Reading a nanobody's grip on a bacterial NTF2-family protein, one step at a time

The surface covered here is mostly greasy: a run of helices displays leucines, a phenylalanine and a valine, with lysines along one side and a strand and loop at the edge. The target is a nuclear transport factor 2 family protein from Bacteria, and the binder is a nanobody, a single antibody domain that reaches out with three loops, CDR1 to CDR3. Structures and outcomes alike are computed, not measured: each effect comes from comparing how a structure-predicting model rates the interfaces. Whether any design really binds is unknown.

Target sequence: MTEPREIATQFFEAFARRDAETMGSLYRDDATFSDPAFPDLDAQGVRDMWSMLLSRSKDLAITFEVLGENGAVVQTRWVARYTFSGTGRKVENIVTSSQTIVGGKIQKQVDAFDFWRWSGQALGLSGKLLGWSGFLRKKVQGVAAKGLATFREKRRQTS
Starting binder sequence: EVQLVESGGGTVQPGGSLRLSCEVSGTDLTVLALGWDRQAPGKQRELVATISSNGRTAYADSVKGRFAISRDKDKNTVYLEMNNLKPEDTAVYYCDVLSIDEEEADIKQSWGQGTQVTVSS

A model of the two together, with the target as the first chain:
């Protein structure tokens, strides 16, 4: 059937064209997702998260390279370029995604990036000083979770 | 909503000293960092000094060894001790805060109205 590498390619091509609906359709209903800002999302959570990020950022652009596959797991390096709205600072975030493909869909995705590097870009020198602290990380996770919850409530009310 | 009130600006001769202060307030405010920026006429705003909530500090190269940032641990008040002032330090100095408003799910940087520092004989 569809090779794991082809599923990953479809996902990131959809991301590059800002097609959140296609990105979301590539997740299994039992999927899980984590990254430094969203440490524990279920399938609908991650679908909503991508929709939220693309809807809120008018300048988010990504490039990607599928690095390879090992069995059902595909690794992709991708670069997100955008303006962080709270500070107006430009971000270039380098992310490695590990996607586990089951039945032609994503069952698990773990994204990793250098949180310290991100915080210095998004938040400035002050963020660099706080960087990889547990305090800043927990605060960012709280803001992300609240933002997603608000986004999901609005979508529920308009559907 | 965040409010910042700067004070302590003025006119001094070269080699003189000033102490700026800034009181930061707001409902449900979590402060990540406090700092000072400056803008001279016709120039872009530049960072001068910052102190993060964990007490770490950083300075622009142009002020290292002459300026010291500090924070009152019991208040959201930040200070800038400015020593050995030079004519090129003449600028409007702005207090800034990097904060979280947890109710609004917002991380943002905010600035005060500024205080004038003039170094001339």

Residues are counted straight along each chain, not by an antibody numbering scheme. At the start, the binder's Leu32 (CDR1) lies against target Phe135, and Ser52 (CDR2) against target Leu129 and Leu130. In CDR3, Leu98 covers target Leu123, Ile100 covers Lys139 and Val143, and Ile107 covers Phe84, Val140 and Val143. Each step below mutates the baseline, meaning the best design so far.

1. The mutations are Thr30 to Glu, Asn54 to Thr, Asp106 to Glu and Gln109 to Arg. Thr30 only grazes target Lys139, Asn54 rests on Leu130, Asp106 grazes Val143, and Gln109 pairs backbone to backbone with Gly86 while its side chain bonds to Arg89. Grafting the four onto the baseline is predicted to improve its grip on the target, so they are kept. Glu30 now forms a salt bridge with Lys139, and Arg109 keeps the Gly86 pairing while its side chain hydrogen-bonds to Ser126 and the backbone of Leu123. Thr54 loses steady contact. The likely gain is opposite charge meeting Lys139, though the four are not separated.

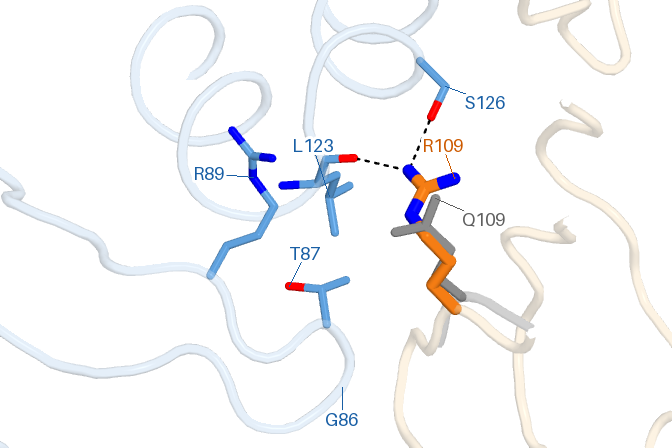
Close-up of Gln109 to Arg, old side chain gray, new one orange, with target residues Gly86, Thr87, Arg89, Leu123 and Ser126 in blue. Only one of the repeated predictions is pictured each time, with dashes for its possible hydrogen bonds; the text goes by what most predictions agree on, which may be fewer bonds.

2. The mutations are Glu30 to Ala, Ala33 to Thr, Ser52 to Met and Leu98 to Thr. Glu30 holds Lys139, Ala33 grazes Ser126, Ser52 lies on Leu129 and Leu130, and Leu98 covers Leu123. Engagement of the target by this variant is predicted to wane severely, and the baseline stays. The binder shifts to a different pose, where Thr33 and Thr98 hydrogen-bond to the target's own Lys108 and Met52 sits on target Thr32. Losing the greasy Leu98 and the Glu30 charge together may unseat the original pose.

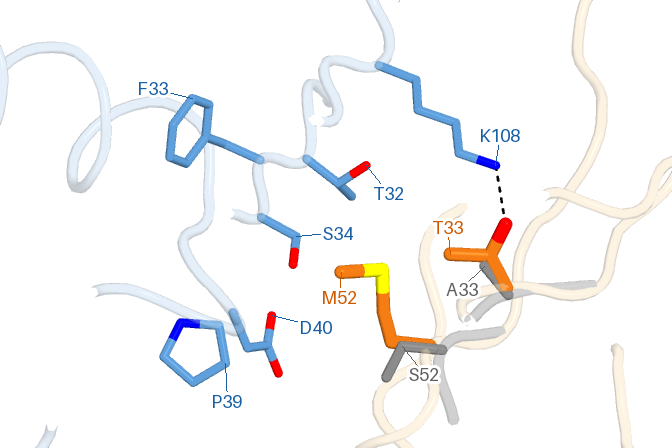
Close-up of Ser52 to Met and Ala33 to Thr, the old binder laid onto the new pose, with target residues Thr32, Phe33, Ser34, Pro39, Asp40 and Lys108.

3. The mutations are Thr50 to Lys, Ser53 to Asp, Thr57 to Ile and Ala105 to His. Thr50 rests on Leu125 and Ser126, Ser53 grazes Leu130 and Phe135, Thr57 grazes Leu129, and Ala105 sits on Lys146. For this variant, the predicted affinity declines, and the baseline stays. His105 gains contact with Gly147 and a hydrogen bond to Thr150, but Lys50 keeps only Leu125, and Arg109 loses its bond to Ser126 and lies near the like-charged Arg89. Charged side chains at 50 and 53 probably suit this greasy stretch poorly.

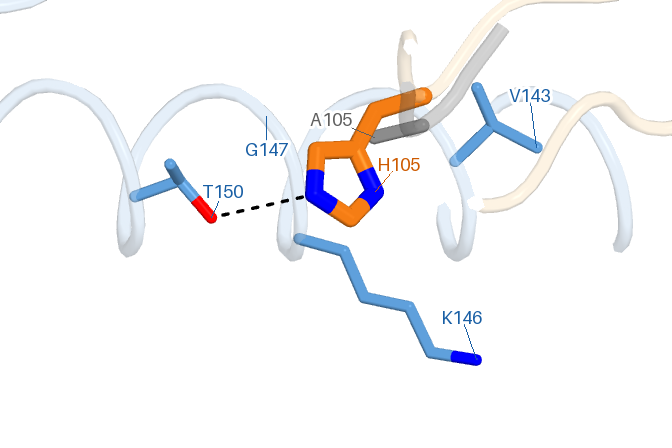
Close-up of Ala105 to His, with target residues Val143, Lys146, Gly147 and Thr150.

4. The mutations are Ile100 to Asp, Glu102 to Asp and Ala105 to Phe. Ile100 covers Lys139 and Val143; Glu102 holds Lys146 through a salt bridge and a backbone hydrogen bond; Ala105 rests on Lys146. The target and this variant are predicted to associate far less readily than the target and the baseline, which stays. Asp100 merely grazes its old neighbors, Asp102 has no steady contact, and Phe105 still meets Lys146. A likely factor is a charged side chain replacing a greasy one beside Val143.

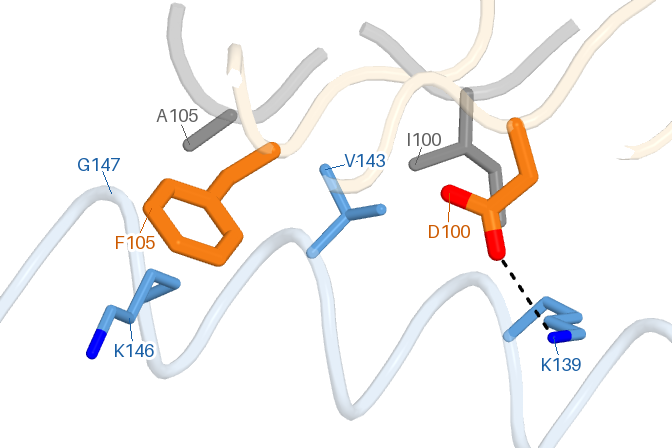
Close-up of Ala105 to Phe and Ile100 to Asp, with target residues Lys139, Val143, Lys146 and Gly147.

5. The mutations are Glu30 to Thr, Glu102 to Tyr, Lys108 to Val and Arg109 to Glu. The two glutamates hold Lys139 and Lys146, the binder's Lys108 rests on Gly86, and Arg109 bonds to Gly86, Leu123 and Ser126. Grafting these onto the baseline is predicted to loosen its grip, and the baseline stays. Thr30 has no steady contact, and Tyr102 and Val108 make only glancing ones. Glu109 keeps the Gly86 pairing and gains a salt bridge with Arg89, but gives up Leu123 and Ser126. That one new charge pair probably does not repay so many losses.

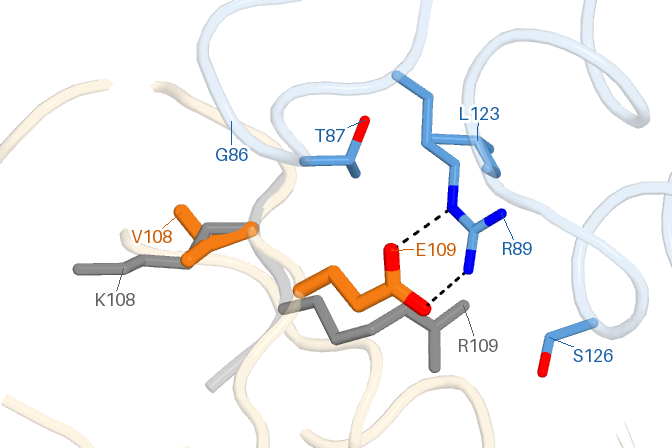
Close-up of Arg109 to Glu and Lys108 to Val, with target residues Gly86, Thr87, Arg89, Leu123 and Ser126.

6. The mutations are Glu30 to Asp, Leu32 to Gln, Leu98 to Gln and Ala105 to Met. Glu30 holds Lys139, Leu32 lies on Phe135, Leu98 on Leu123, and Ala105 on Lys146. Engagement of the target by this variant is predicted to wane severely; the baseline stays. The model settles on no reliable placement, so there are no new contacts to read. Polar glutamines replacing two leucines that face greasy residues are a plausible cause.

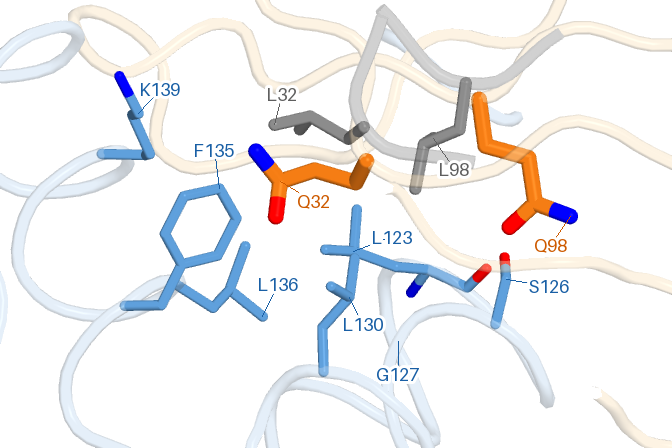
Close-up of Leu98 to Gln and Leu32 to Gln, the variant laid onto the earlier design's pose, with target residues Leu123, Ser126, Gly127, Leu130, Phe135, Leu136 and Lys139.

7. The mutations are Ser53 to Arg, Arg56 to Ser and Ile107 to Phe. Ser53 grazes Leu130 and Phe135, Arg56 lies along Leu129 and Trp132, and Ile107 covers Leu123 and Val140. For this variant, the predicted affinity declines sharply, and the baseline stays. Phe107 actually touches more, reaching Phe84, Leu123, Leu136, Val140 and Val143, yet Ser52 loses both its leucines and Ser56 loses Trp132. Phenylalanine's extra bulk may disturb the fit elsewhere; more contact at one position is not automatically better.

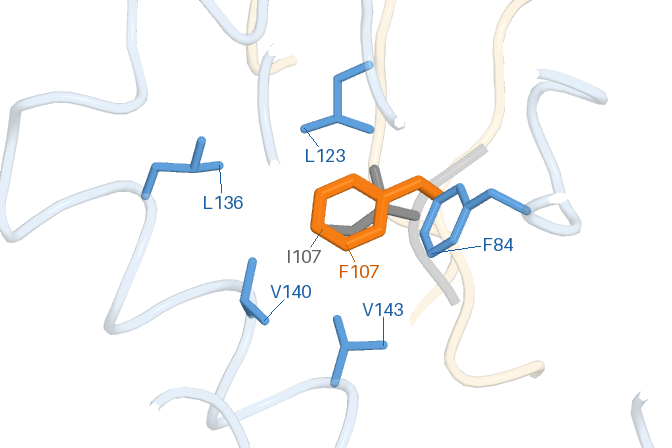
Close-up of Ile107 to Phe, with target residues Phe84, Leu123, Leu136, Val140 and Val143.

8. The mutations are Ser52 to Thr, Glu102 to His and Lys108 to Ile. Ser52 rests on Leu129 and Leu130, Glu102 holds Lys146 by salt bridge and backbone bond, and the binder's Lys108 lies on Gly86. The target and this variant are predicted to associate more readily than the target and the baseline, so all three are kept. Thr52 and Ile108 keep the same neighbors. His102 keeps the backbone bond but not the salt bridge, and Thr54 now reaches Phe135. Threonine's extra methyl group may suit the leucines, though the three mutations are not separated.

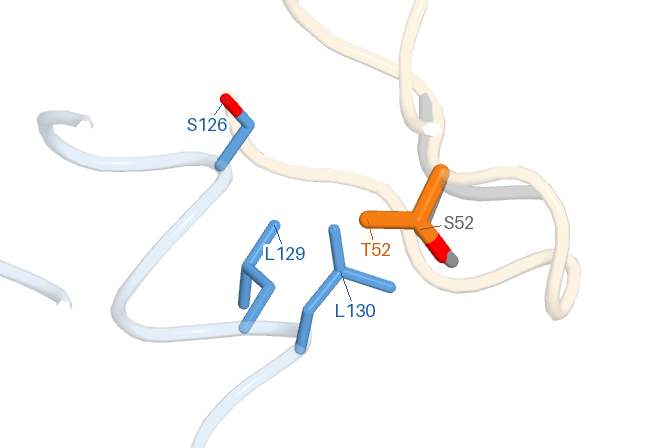
Close-up of Ser52 to Thr, with target residues Ser126, Leu129 and Leu130.

9. The mutations are Glu30 to Thr, Thr52 to Ala, Ile108 to Ala and Arg109 to Glu. Glu30 holds Lys139, Thr52 rests on Leu129 and Leu130, Ile108 on Gly86, and Arg109 bonds to Gly86, Leu123 and Ser126. Grafting these onto the baseline is predicted to loosen its grip, and the baseline stays. Both alanines keep their neighbors, Thr30 loses steady contact, and Glu109 again exchanges Leu123 and Ser126 for Arg89. The lost charge pairing at Lys139 and the smaller greasy surface of the alanines may both contribute.

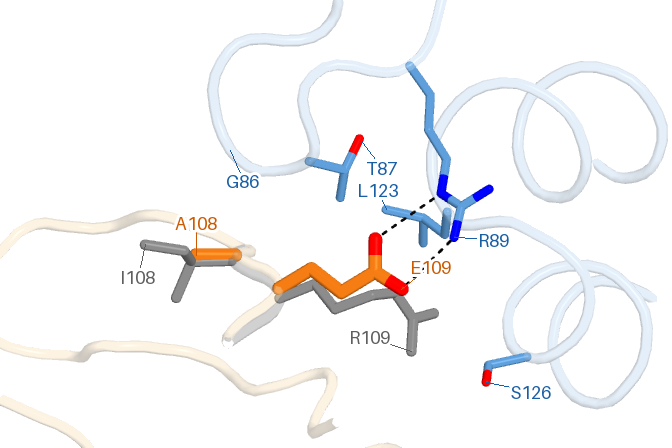
Close-up of Arg109 to Glu and Ile108 to Ala, with target residues Gly86, Thr87, Arg89, Leu123 and Ser126.

10. The mutations are Leu98 to Tyr, Ile100 to Gln, His102 to Glu and Ile108 to Met. Leu98 covers Leu123, Ile100 covers Lys139 and Val143, His102 makes a backbone bond to Lys146, and Ile108 rests on Gly86. Engagement of the target by this variant is predicted to wane severely; the baseline stays. Again no dependable placement emerges. Polar Gln100 beside Val143 is one plausible culprit, but nothing isolates it.

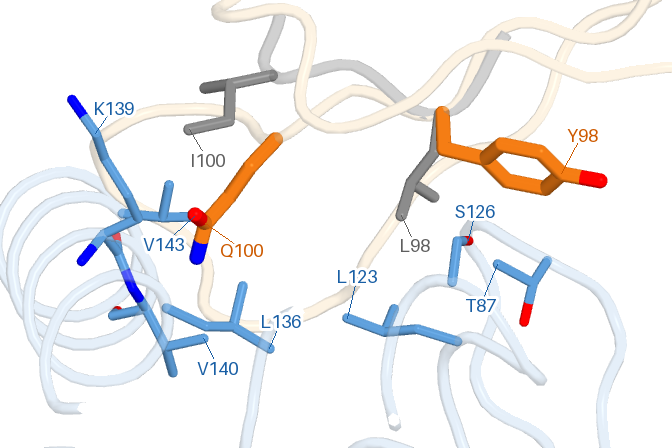
Close-up of Leu98 to Tyr and Ile100 to Gln, the variant laid onto the earlier design's pose, with target residues Thr87, Leu123, Ser126, Leu136, Lys139, Val140 and Val143.

11. The mutations are Arg56 to Pro, Thr57 to Phe, Ile100 to Val and Ala105 to Val. Arg56 bonds to the backbone of Leu129, Thr57 grazes Leu129, Ile100 covers Lys139 and Val143, and Ala105 rests on Lys146. For this variant, the predicted affinity declines sharply, and the baseline stays. Phe57 now covers Leu129 and Leu130, while Thr52 loses both and Leu47 loses Leu125. Val105 adds Val143 and Gly147; Pro56 touches nothing steadily. Bulky Phe57 may be displacing its neighbors.

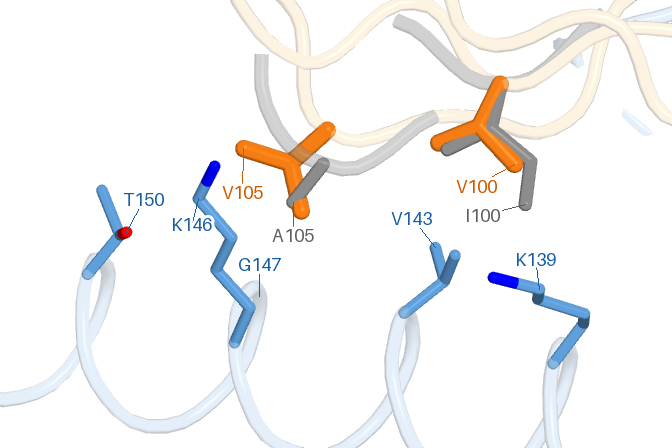
Close-up of Ala105 to Val and Ile100 to Val, with target residues Lys139, Val143, Lys146, Gly147 and Thr150.

12. The mutations are Thr50 to Ile, Ser53 to Ala, Leu98 to Gly and Ile100 to Asp. Thr50 grazes Ser126 and Leu129, Ser53 grazes Leu130 and Phe135, Leu98 covers Leu123, and Ile100 covers Lys139 and Val143. The target and this variant are predicted to associate far less readily than the target and the baseline, which stays. No trustworthy placement results. Removing two large greasy side chains from CDR3 at once is the likeliest reason.

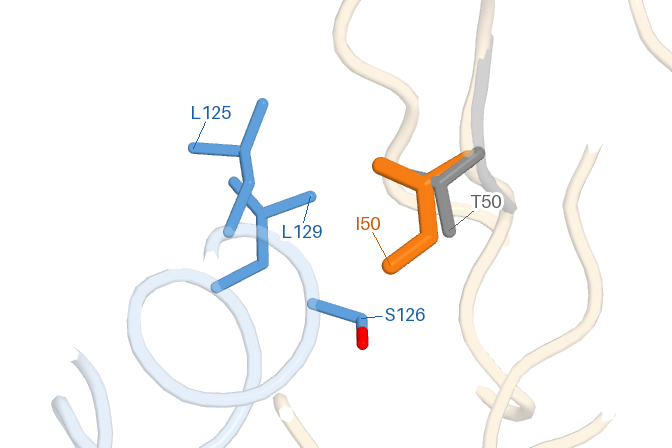
Close-up of Thr50 to Ile, the variant laid onto the earlier design's pose, with target residues Leu125, Ser126 and Leu129.

13. The mutations are Thr52 to Ser, Ser53 to Phe, Glu106 to Lys and Ile107 to Leu. Thr52 rests on Leu129 and Leu130, Ser53 grazes Leu130 and Phe135, Glu106 grazes Val143, and Ile107 covers Phe84, Leu123 and Val143. Grafting these onto the baseline is predicted to loosen its grip greatly, and the baseline stays. The modelled placement is too uncertain to read, so the contacts do not explain which mutation does the damage.

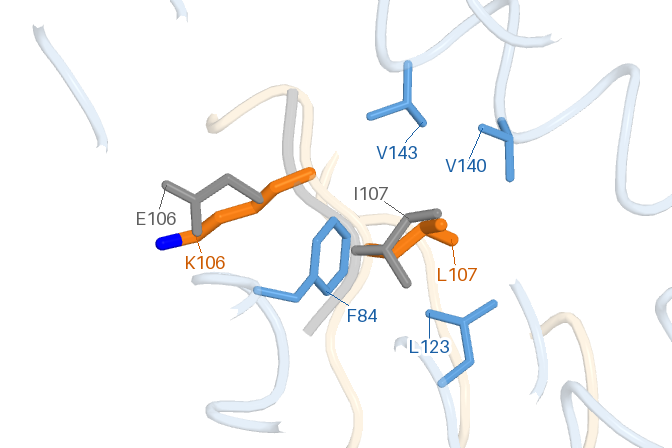
Close-up of Ile107 to Leu and Glu106 to Lys, with target residues Phe84, Leu123, Val140 and Val143.

14. The mutations are Glu30 to Thr, Thr54 to Asn, Ala58 to Glu and His102 to Glu. Glu30 holds Lys139, Thr54 rests on Phe135, Ala58 on Leu125, and His102 makes its backbone bond to Lys146. Engagement of the target by this variant is predicted to wane, and the baseline stays. Thr30 and Asn54 make only glancing contact, while Glu58 still lies on Leu125 and Glu102 keeps the backbone bond. A charged side chain against greasy Leu125 is probably a poor match.

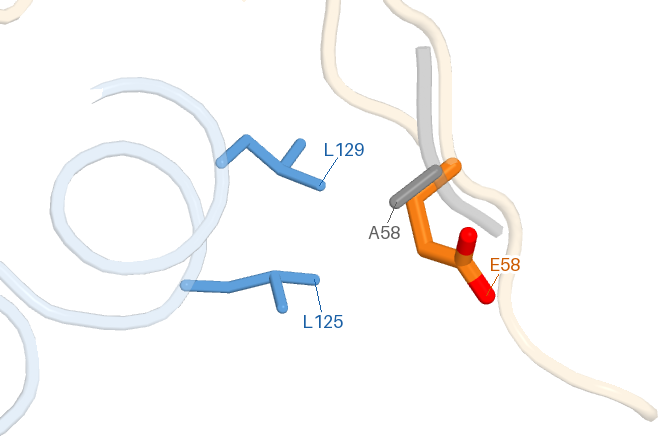
Close-up of Ala58 to Glu, with target residues Leu125 and Leu129.

15. The mutations are Ser53 to Thr, Thr57 to Ser and Ile100 to Val. Ser53 grazes Leu130 and Phe135, Thr57 grazes Leu129, and Ile100 covers Lys139 and Val143. For this variant, the predicted affinity holds roughly steady, so the baseline stays. Val100 now only grazes Val143, and Arg56 loses its bond to the backbone of Leu129. Valine is smaller than isoleucine but just as greasy, which may be why the loss of contact costs little.

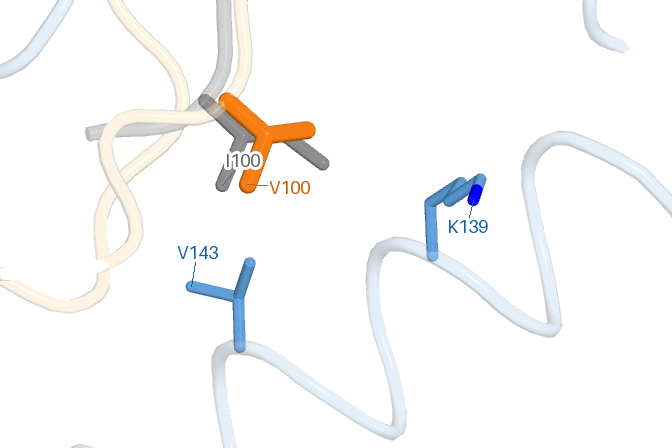
Close-up of Ile100 to Val, with target residues Lys139 and Val143.

16. The mutations are Asp28 to Asn, Leu29 to Ile, Ser53 to Val and Ser99 to Tyr. Only Ser53 is near the target, grazing Leu130 and Phe135. The target and this variant are predicted to associate more readily than the target and the baseline, so all four are kept. Val53 now sits firmly against Phe135; the other three still touch nothing steadily. Greasy valine meeting an aromatic ring is the likeliest contact gain, but the distant mutations may also contribute.

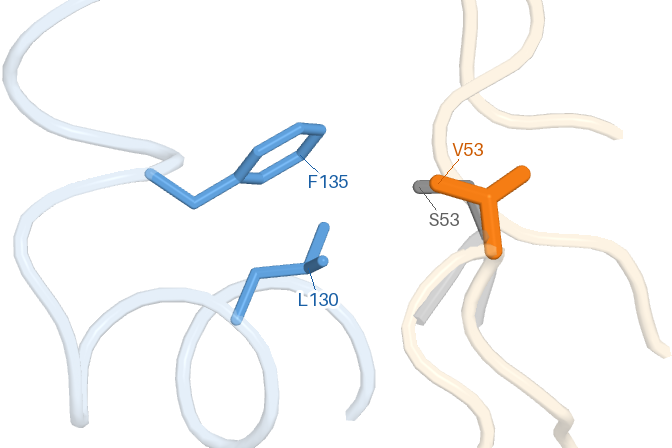
Close-up of Ser53 to Val, with target residues Leu130 and Phe135.

17. The mutations are Glu30 to Thr, Val31 to Ile and Tyr99 to Trp. Glu30 holds Lys139; Val31 and Tyr99 have no steady contact. Grafting these onto the baseline is predicted to leave its grip about unchanged, and the baseline stays. Thr30 only grazes Lys139, Ile31 and Trp99 remain clear of the target, and Ile107 regains Val143. The lost salt bridge may matter little here, or something else may offset it.

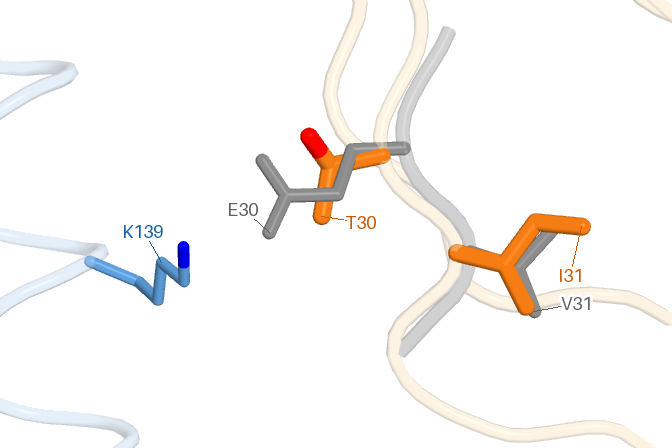
Close-up of Glu30 to Thr and Val31 to Ile, with target residue Lys139.

18. The mutations are Leu32 to Phe, Ile107 to Val and Ile108 to Pro. Leu32 lies on Phe135, Ile107 covers Phe84 and Leu123, and Ile108 grazes Gly86. Engagement of the target by this variant is predicted to wane severely, and the baseline stays. No reliable placement is found. Proline stiffens a backbone, which may upset the loop beside Arg109, but the other two mutations could equally be responsible.

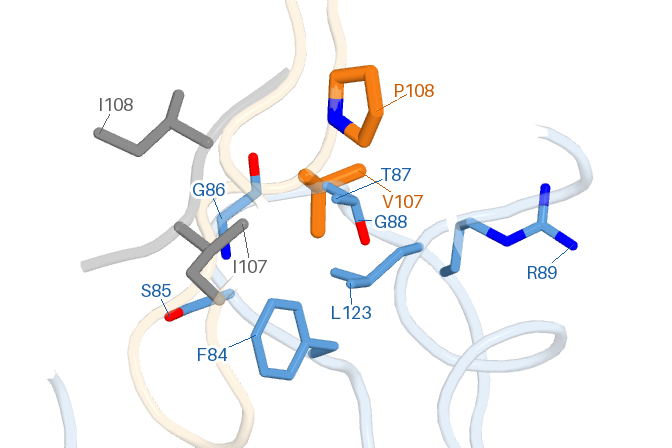
Close-up of Ile107 to Val and Ile108 to Pro, the variant laid onto the earlier design's pose, with target residues Phe84, Ser85, Gly86, Thr87, Gly88, Arg89 and Leu123.

The overall best is therefore the design from step 16, carrying the mutations kept in steps 1, 8 and 16. It is predicted to bind far better than the start.

Final binder sequence: EVQLVESGGGTVQPGGSLRLSCEVSGTNIEVLALGWDRQAPGKQRELVATITVTGRTAYADSVKGRFAISRDKDKNTVYLEMNNLKPEDTAVYYCDVLYIDHEEAEIIRSWGQGTQVTVSS

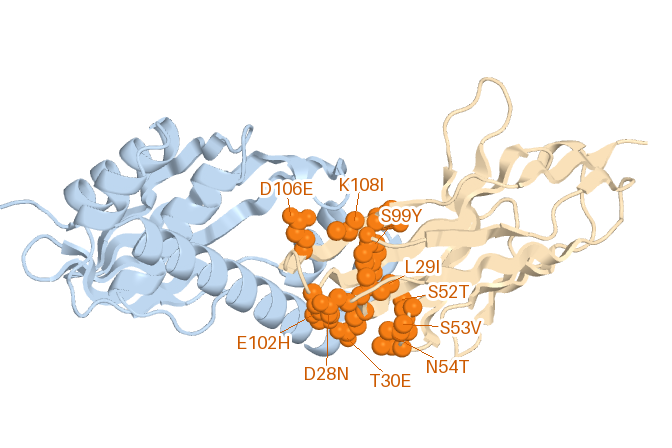
The whole final complex, target pale blue and binder pale orange, with the side chains that differ from the start shown as orange spheres.

What this target wants, as far as the predictions favor anything, is a greasy core with a few well-placed polar anchors. In CDR3, Leu98 covers target Leu123, Ile107 covers Phe84 and Leu123, and Ile100 covers Lys139 and Val143. Every replacement tried at 98 or 107 belongs to a strongly losing set, even the greasy ones at 107. Position 100 seems more forgiving: valine appears in a set that breaks even, whereas aspartate and glutamine appear only in strongly losing ones. Leu32, against Phe135, is also best left alone.

CDR2 favors modest side chains: Thr52 on Leu129 and Leu130, Val53 on Phe135, and small Ala58 on Leu125. Methionine at 52 and phenylalanine at 53 or 57 fall in strongly losing sets, and so does arginine at 53; aspartate at 53 and glutamate at 58 fall in losing ones. Ala105, beside Lys146, is likewise never improved by a larger residue.

Among the anchors, Arg109 pairs with the backbone of Gly86 and reaches the backbone of Leu123; both sets that make it glutamate lose. Glu30 suits Lys139, but its loss is once tolerated, so it looks helpful rather than essential. At 102, the backbone bond to Lys146 survives the change to histidine, and the salt bridge seems dispensable. Because mutations always arrive together, these are leanings rather than proofs. The safest course the predictions favor is to keep the greasy CDR3 contacts, avoid charge over the leucines, and avoid bulk where a small residue already fits.